A minibinder against an ASCH domain-containing protein

The binder covers an exposed strand of its target, an ASCH domain-containing protein, along with an N-terminal helix and nearby loops bearing acidic side chains. All structures and binding effects here are inferred by computation rather than observed.

Target sequence: MNSINKFWIDFCQKHHISPNALEGAYAYGANSQDADILSDLINRKIITATTSVYDHNEDVPTVGMYSIVLNGKNEPVCVIQNKTVEIMPFKNVSAEHAYLEGEGDRSYEYWYKVHKKFFTWECKEAGKDFTEDTEVVCETFIKVD

Starting binder, 79 residues: MEDREAKFVFIANPGDPDEWVFLEVLIPGVMMNPKMPRRIKAAVNAVLPEIDPDREEQEVEVDIGGRKRPATVTIRPLR

A model of the two together, with the target as the first chain:
């Protein structure tokens, strides 16, 4: 099994990228099964966007930086590059962005239901309310071939 | 074996300003969500002065979302 470090260095050599352009390598999802599913969907370019609750005390992703997507065994699957970062109220997230997240039937209605439930739970864990006006970070990315 | 640790790898400079390295971070019991990679990176960067650049593997305490957690940090050369 190749190390994550070797995967990144080899990728940088192939693509003429500075190794310092790495945001990080991590596995998405709540568990290893999610990570297998999500890494496959990202690798197949079905998922090309994500949304997270904005925290004013934390940095936002930097456009042009790269991330390594890991599977449930923490093995590198692919590299993605951040293309856009926008901060907006949750109520302003577009149906186009929801479609790019590649979840369910890709509808805004499905996206809204899933994310409202998740963000409400996440904010409650942090002692905060989630409302329609809560700011979120909308990111788009591409898989780098 | 059953206890899965969250793994996060990024590039940092824990020592002299001309020495960039891979930091491999393992944190037990953390649920990975879209914000967690940024939280882990910020938490480890906040304790970089406490990381000994001459120890390949060490444990540090990091603050993730207001909760202190043990993390194992492994330093790997960039080259």
């Amino acid at each position: 099994m190749n190390s994550i470090n070797k995967f990144w260095i080899d990728f940088c050599q192939k693509h003429h990228i500075s190794p310092n352009a790495l945001e990080g390598a991590y596995a998405y999802g709540a568990n290893s099964q999610d990570a297998d599913i999500l890494s496959d969907l990202i690798n197949r370019k079905i998922i090309t966007a994500t949304t997270s609750v904005y925290d004013h005390n934390e940095d936002v992703p930097t456009v042009g930086m790269y991330s390594i997507v890991l599977n449930g065994k923490n093995e590198p699957v692919c590299v993605i590059q951040n293309k856009t970062v926008e901060i907006m109220p949750f109520k302003n997230v577009s149906a186009e962005h929801a479609y790019l997240e590649g979840e369910g039937d890709r509808s805004y209605e499905y996206w809204y239901k899933v994310h409202k439930k998740f963000f409400t739970w996440e904010c409650k864990e942090a002692g905060k309310d989630f409302t329609e006006d809560t700011e979120v970070v909308c990111e788009t990315f591409i898989k780098v071939d | 074996m059953e206890d899965r640790e969250a793994k996060f790898v990024f590039i940092a400079n824990p020592g002299d300003p001309d020495e960039w390295v891979f930091l491999e971070v393992l944190i037990p019991g953390v649920m990975m969500n879209p914000k967690m990679p940024r939280r882990i990176k910020a938490a480890v960067n906040a304790v970089l002065p406490e990381i000994d650049p001459d120890r390949e593997e060490q444990e540090v305490e990091v603050d993730i979302g207001g909760r202190k957690r043990p993390a194992t940090v492994t330093i790997r050369p960039l080259r």

Each variant changes the incumbent, the best binder so far, and is compared with it.

Problem: With asparagine 13 to lysine, tryptophan 20 to glutamate, methionine 31 to alanine and valine 62 to isoleucine, is the binder predicted to become less sticky?

Solution: No, it is predicted to be stickier, and becomes the incumbent. Binder Glu20 hydrogen-bonds to target Asn20, which tryptophan only grazed. Binder Ala31 settles against target Ala30, and binder Met32 gains target Tyr28. Positions 13 and 62 make no lasting contact, though no single change can be credited.

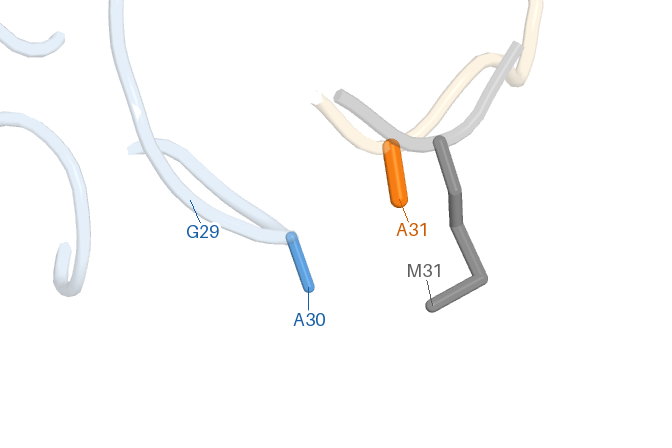
Methionine 31 to alanine, with the old side chain gray, the new one orange, and target Gly29 and Ala30 blue. Throughout, dashed lines are the polar contacts of just the one model drawn; the text counts only contacts that most of the models share.

Problem: Are arginine 4 to valine, methionine 32 to serine, arginine 38 to histidine and leucine 78 to histidine expected to harm binding?

Solution: Yes, the expected harm is severe, and the binder cannot be placed reliably. Binder Met32 lay along target residues 26 to 28, and binder Arg38 formed a salt bridge with target Glu139. Shorter replacements plausibly fill neither role.

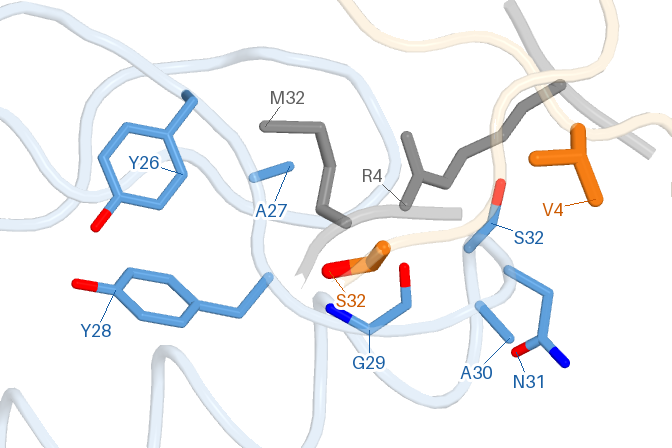
Methionine 32 to serine and arginine 4 to valine, overlaid on the earlier pose, with target Tyr26 through Ser32.

Problem: Does lysine 41 to arginine strengthen the modelled hold?

Solution: No, modelled binding stays roughly where it was, so lysine remains. Arginine keeps the hydrogen bond to the backbone of target Glu23 and adds packing and a salt bridge there. Either long, positive side chain appears adequate at this helix position.

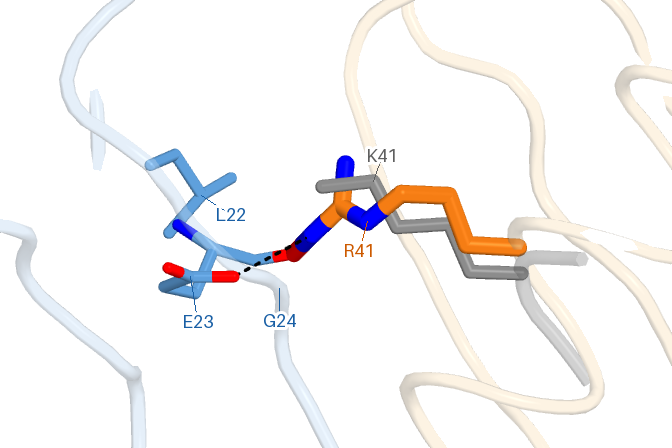
Lysine 41 to arginine, with target Leu22, Glu23 and Gly24.

Problem: Does asparagine 33 to valine reduce the computed hold?

Solution: No, the computed hold is essentially unaffected, and the incumbent stays. Valine gives up this loop residue's hydrogen bond to target Glu122, suggesting that the bond contributes little.

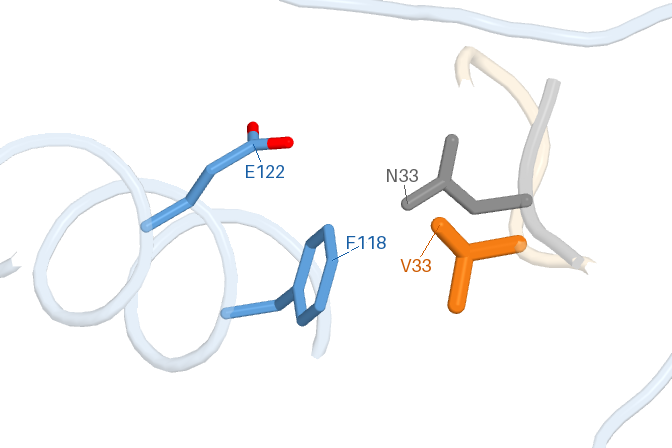
Asparagine 33 to valine, with target Phe118 and Glu122.

Problem: With arginine 4 to methionine, lysine 7 to tyrosine, proline 37 to tryptophan and lysine 41 to leucine, does predicted stickiness fall?

Solution: Yes, it is predicted to fall steeply, leaving no dependable bound arrangement. Leucine cannot reproduce binder Lys41's hydrogen bond to target Glu23, and tryptophan may crowd target Tyr26, where proline rested. The individual effects cannot be separated.

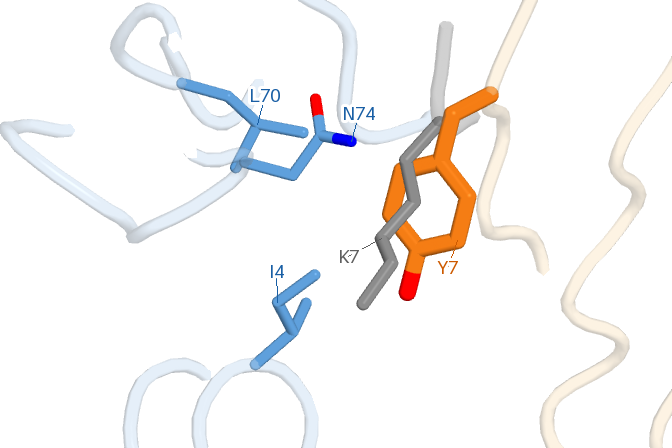
Lysine 7 to tyrosine, with target Ile4, Leu70 and Asn74.

Problem: Is phenylalanine 10 to methionine expected to be harmful?

Solution: No, a large benefit is expected, and this variant becomes the incumbent. On the binder's first strand, phenylalanine skimmed target Leu22, Glu23 and Gly24, while methionine brushes only Leu22. Elsewhere, binder Arg39 now leans on target Glu58, and binder Lys41 hydrogen-bonds to the backbone of target Leu22. Flexible methionine may let the binder seat better, though its own contacts explain little.

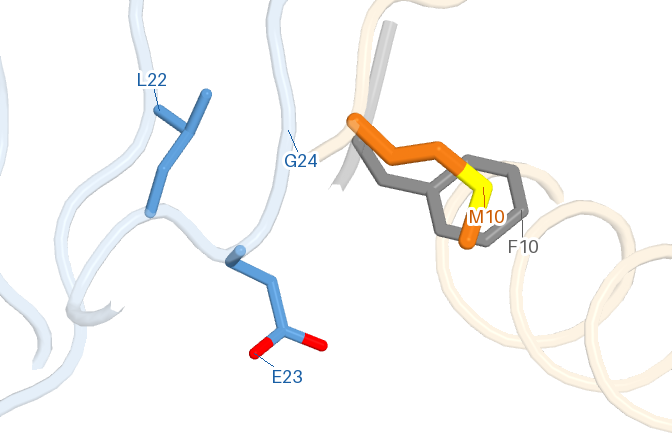
Phenylalanine 10 to methionine, with target Leu22, Glu23 and Gly24.

Problem: Do glutamate 24 to tryptophan, lysine 35 to serine, proline 37 to threonine and arginine 38 to glutamine strengthen predicted binding?

Solution: No, predicted binding gets far weaker, with no trustworthy placement. Binder Glu24 hydrogen-bonded to target Asn2, binder Lys35 to the backbone of target Val53, and binder Arg38 paired with target Glu139. Stripping positive charge from a helix facing acidic residues probably contributes.

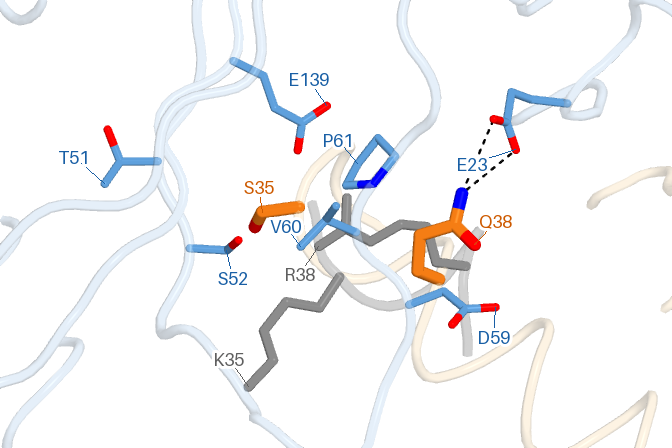
Arginine 38 to glutamine and lysine 35 to serine, with target residues including Ser52, Asp59, Pro61 and Glu139.

Problem: Do aspartate 3 to arginine, phenylalanine 8 to asparagine, glutamate 24 to arginine and methionine 32 to isoleucine reduce the modelled hold?

Solution: Yes, the modelled hold is greatly reduced, and the binder's position becomes uncertain. Binder Phe8 covered target Gly24 and Tyr26, and binder Met32 also met that tyrosine. Small, polar asparagine may leave this patch uncovered, though the other changes could matter too.

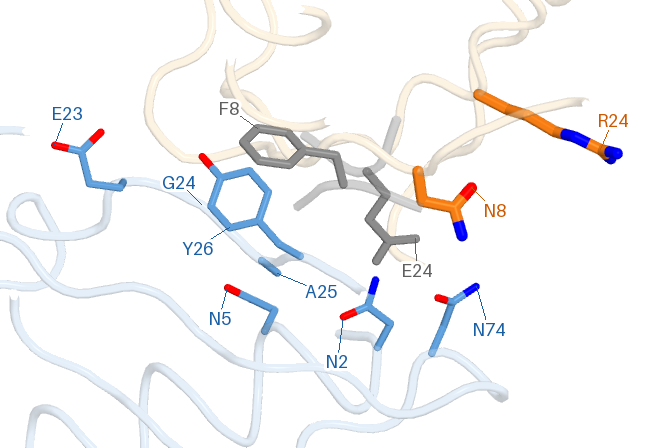
Phenylalanine 8 to asparagine and glutamate 24 to arginine, with target residues including Asn2, Asn5, Gly24 and Tyr26.

Problem: With arginine 79 to asparagine, is the binder predicted to be less sticky?

Solution: No, it is predicted to be about equally sticky, and arginine stays. Either side chain at the binder's tail only grazes target Met1.

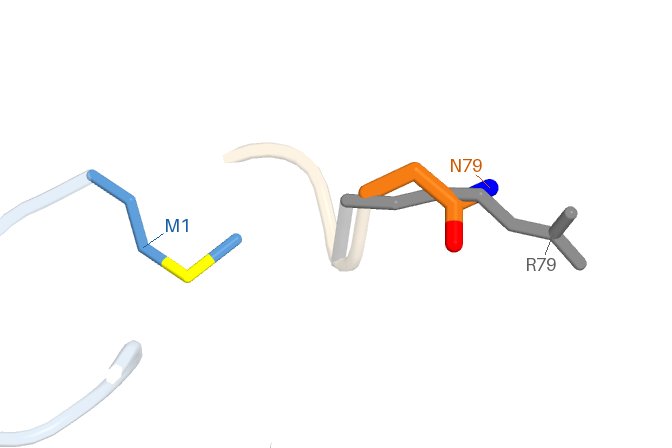
Arginine 79 to asparagine, with target Met1.

Problem: Is phenylalanine 8 to tyrosine expected to harm binding?

Solution: Yes, weaker binding is expected. The ring still covers target Gly24 and Tyr26, and tyrosine adds a hydrogen bond to the backbone of target Glu23. The contacts do not explain the loss; perhaps drawing the hydroxyl out of water costs more than that bond repays.

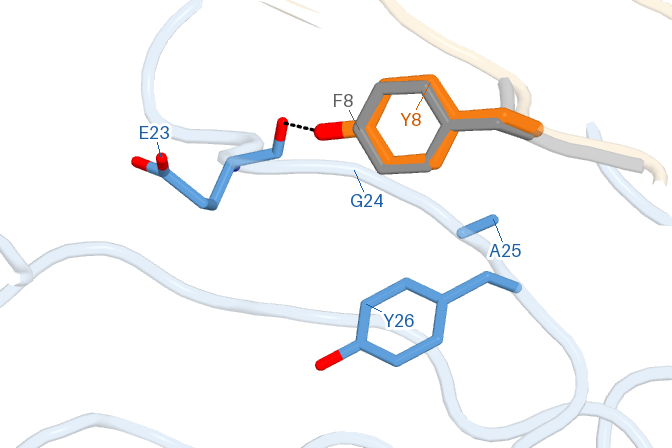
Phenylalanine 8 to tyrosine, with target Glu23 through Tyr26.

Problem: Do lysine 7 to tyrosine, valine 9 to tryptophan, glutamate 24 to lysine and leucine 78 to phenylalanine strengthen the computed hold?

Solution: No, computed binding gets much weaker. Binder Trp9 keeps the backbone pairing with target Ala25, but binder Lys24 loses the hydrogen bond to target Asn2. Binder Phe78 meets target Pro19 as binder Ile11 leaves it, and binder Phe22 loses target Ile9. The added bulk may displace neighbours.

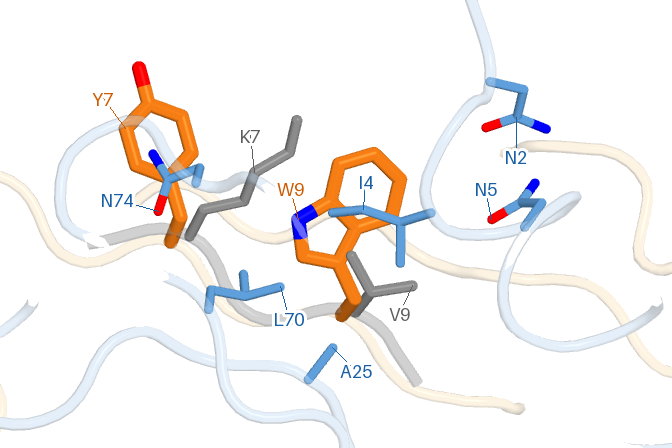
Valine 9 to tryptophan and lysine 7 to tyrosine, with target residues including Ile4, Ala25 and Asn74.

Problem: Do aspartate 3 to glycine, phenylalanine 22 to tryptophan, alanine 31 to glycine and arginine 39 to aspartate reduce the predicted hold?

Solution: Yes, the predicted hold drops sharply, and the binder shifts. Binder Asp39 puts a like charge beside target Glu58, probably turning a salt bridge into repulsion. Binder Trp22 trades target Ile9 for Leu22, binder Gly31 loses target Ala30, and binder Met32 loses its backbone bond to target Gly29.

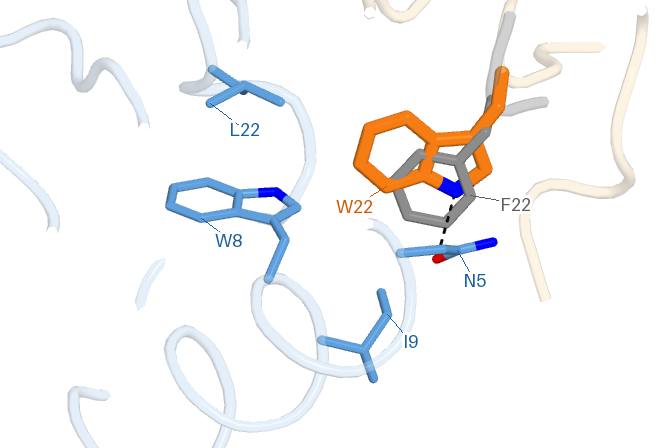
Phenylalanine 22 to tryptophan, with target Asn5, Trp8, Ile9 and Leu22.

Problem: With lysine 41 to tyrosine, does the modelled binder become less sticky?

Solution: Yes, it is modelled as far less sticky. Lysine hydrogen-bonded to the backbones of target Leu22 and Glu23 and paired with the latter's charge, whereas tyrosine merely brushes Glu23. Since arginine is tolerated, this site seems to need a flexible, positive side chain.

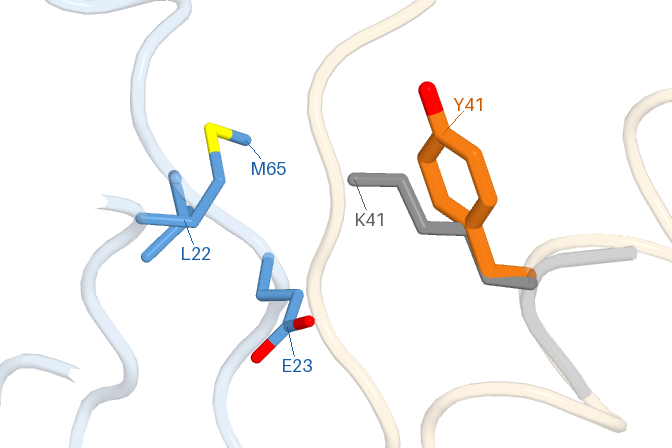
Lysine 41 to tyrosine, with target Leu22, Glu23 and Met65.

Problem: Is methionine 1 to serine expected to be harmful?

Solution: No, it is expected to be neutral, and methionine stays. Neither side chain engages the target consistently.

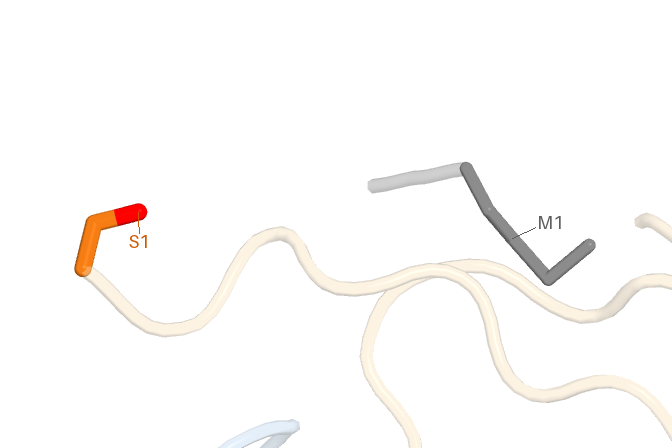
Methionine 1 to serine, with the old binder overlaid on the new pose and no target residue near enough to draw.

Problem: Does proline 37 to alanine strengthen the predicted hold?

Solution: Yes, predicted binding strengthens, and this variant becomes the incumbent. Alanine rests on target Tyr26 as proline did. Binder Pro34 gains target Tyr28, while binder Met32 releases target Ala27 and Tyr28. Alanine may suit the helix better while remaining small enough to fit.

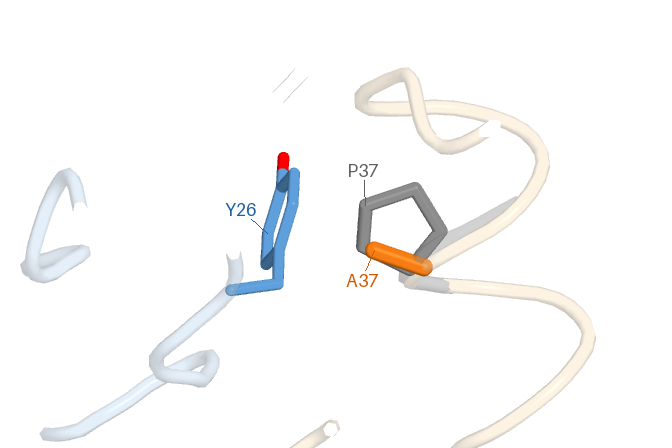
Proline 37 to alanine, with target Tyr26.

Problem: Do lysine 7 to tyrosine, phenylalanine 22 to methionine, isoleucine 62 to valine and arginine 67 to serine reduce the computed hold?

Solution: Yes, the computed hold is much reduced, although binder Tyr7 adds target Ile4 and Leu70. Binder Met22 misses target Ile9, binder Ile11 loses target Pro19, and binder Glu24 loses a hydrogen bond to target Asn5. Positions 62 and 67 stay off the interface, so a poorer fit against the target's helix is one plausible cause.

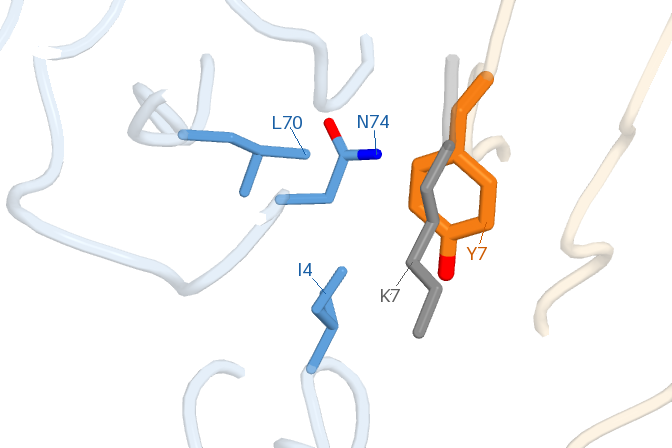
Lysine 7 to tyrosine, with target Ile4, Leu70 and Asn74.

The best design overall carries Met10, Lys13, Glu20, Ala31, Ala37 and Ile62. It is predicted to bind far better than the start, with a confidently modelled interface.

Final sequence: MEDREAKFVMIAKPGDPDEEVFLEVLIPGVAMNPKMARRIKAAVNAVLPEIDPDREEQEVEIDIGGRKRPATVTIRPLR

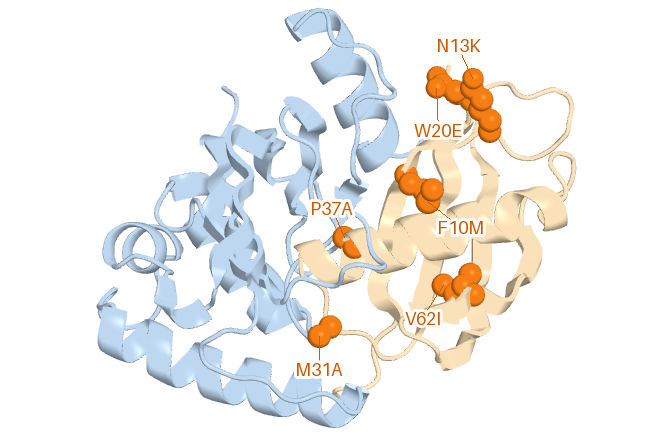
The final complex, with the target pale blue, the binder pale orange and side chains that differ from the start as orange spheres.

The predictions favor a binder strand that pairs through Val9 with the backbone of target Ala25. Around it they favor hydrophobic cover: binder Phe8 on target Gly24 and Tyr26, binder Met32 on that same tyrosine, and binder Phe22 on target Asn5, Trp8 and Ile9. Flexible methionine suits binder position 10, and small alanine suits 37.

They also favor long, positive side chains on the binder's helix, with Arg38, Arg39 and Lys41 facing target Glu139, Glu58 and Glu23 respectively. Single changes argue against tyrosine at binder positions 8 and 41. Combined changes warn, less specifically, against removing the helix's positive charges, adding bulk at 7, 9 or 37, and replacing binder Phe22, Glu24 or Met32.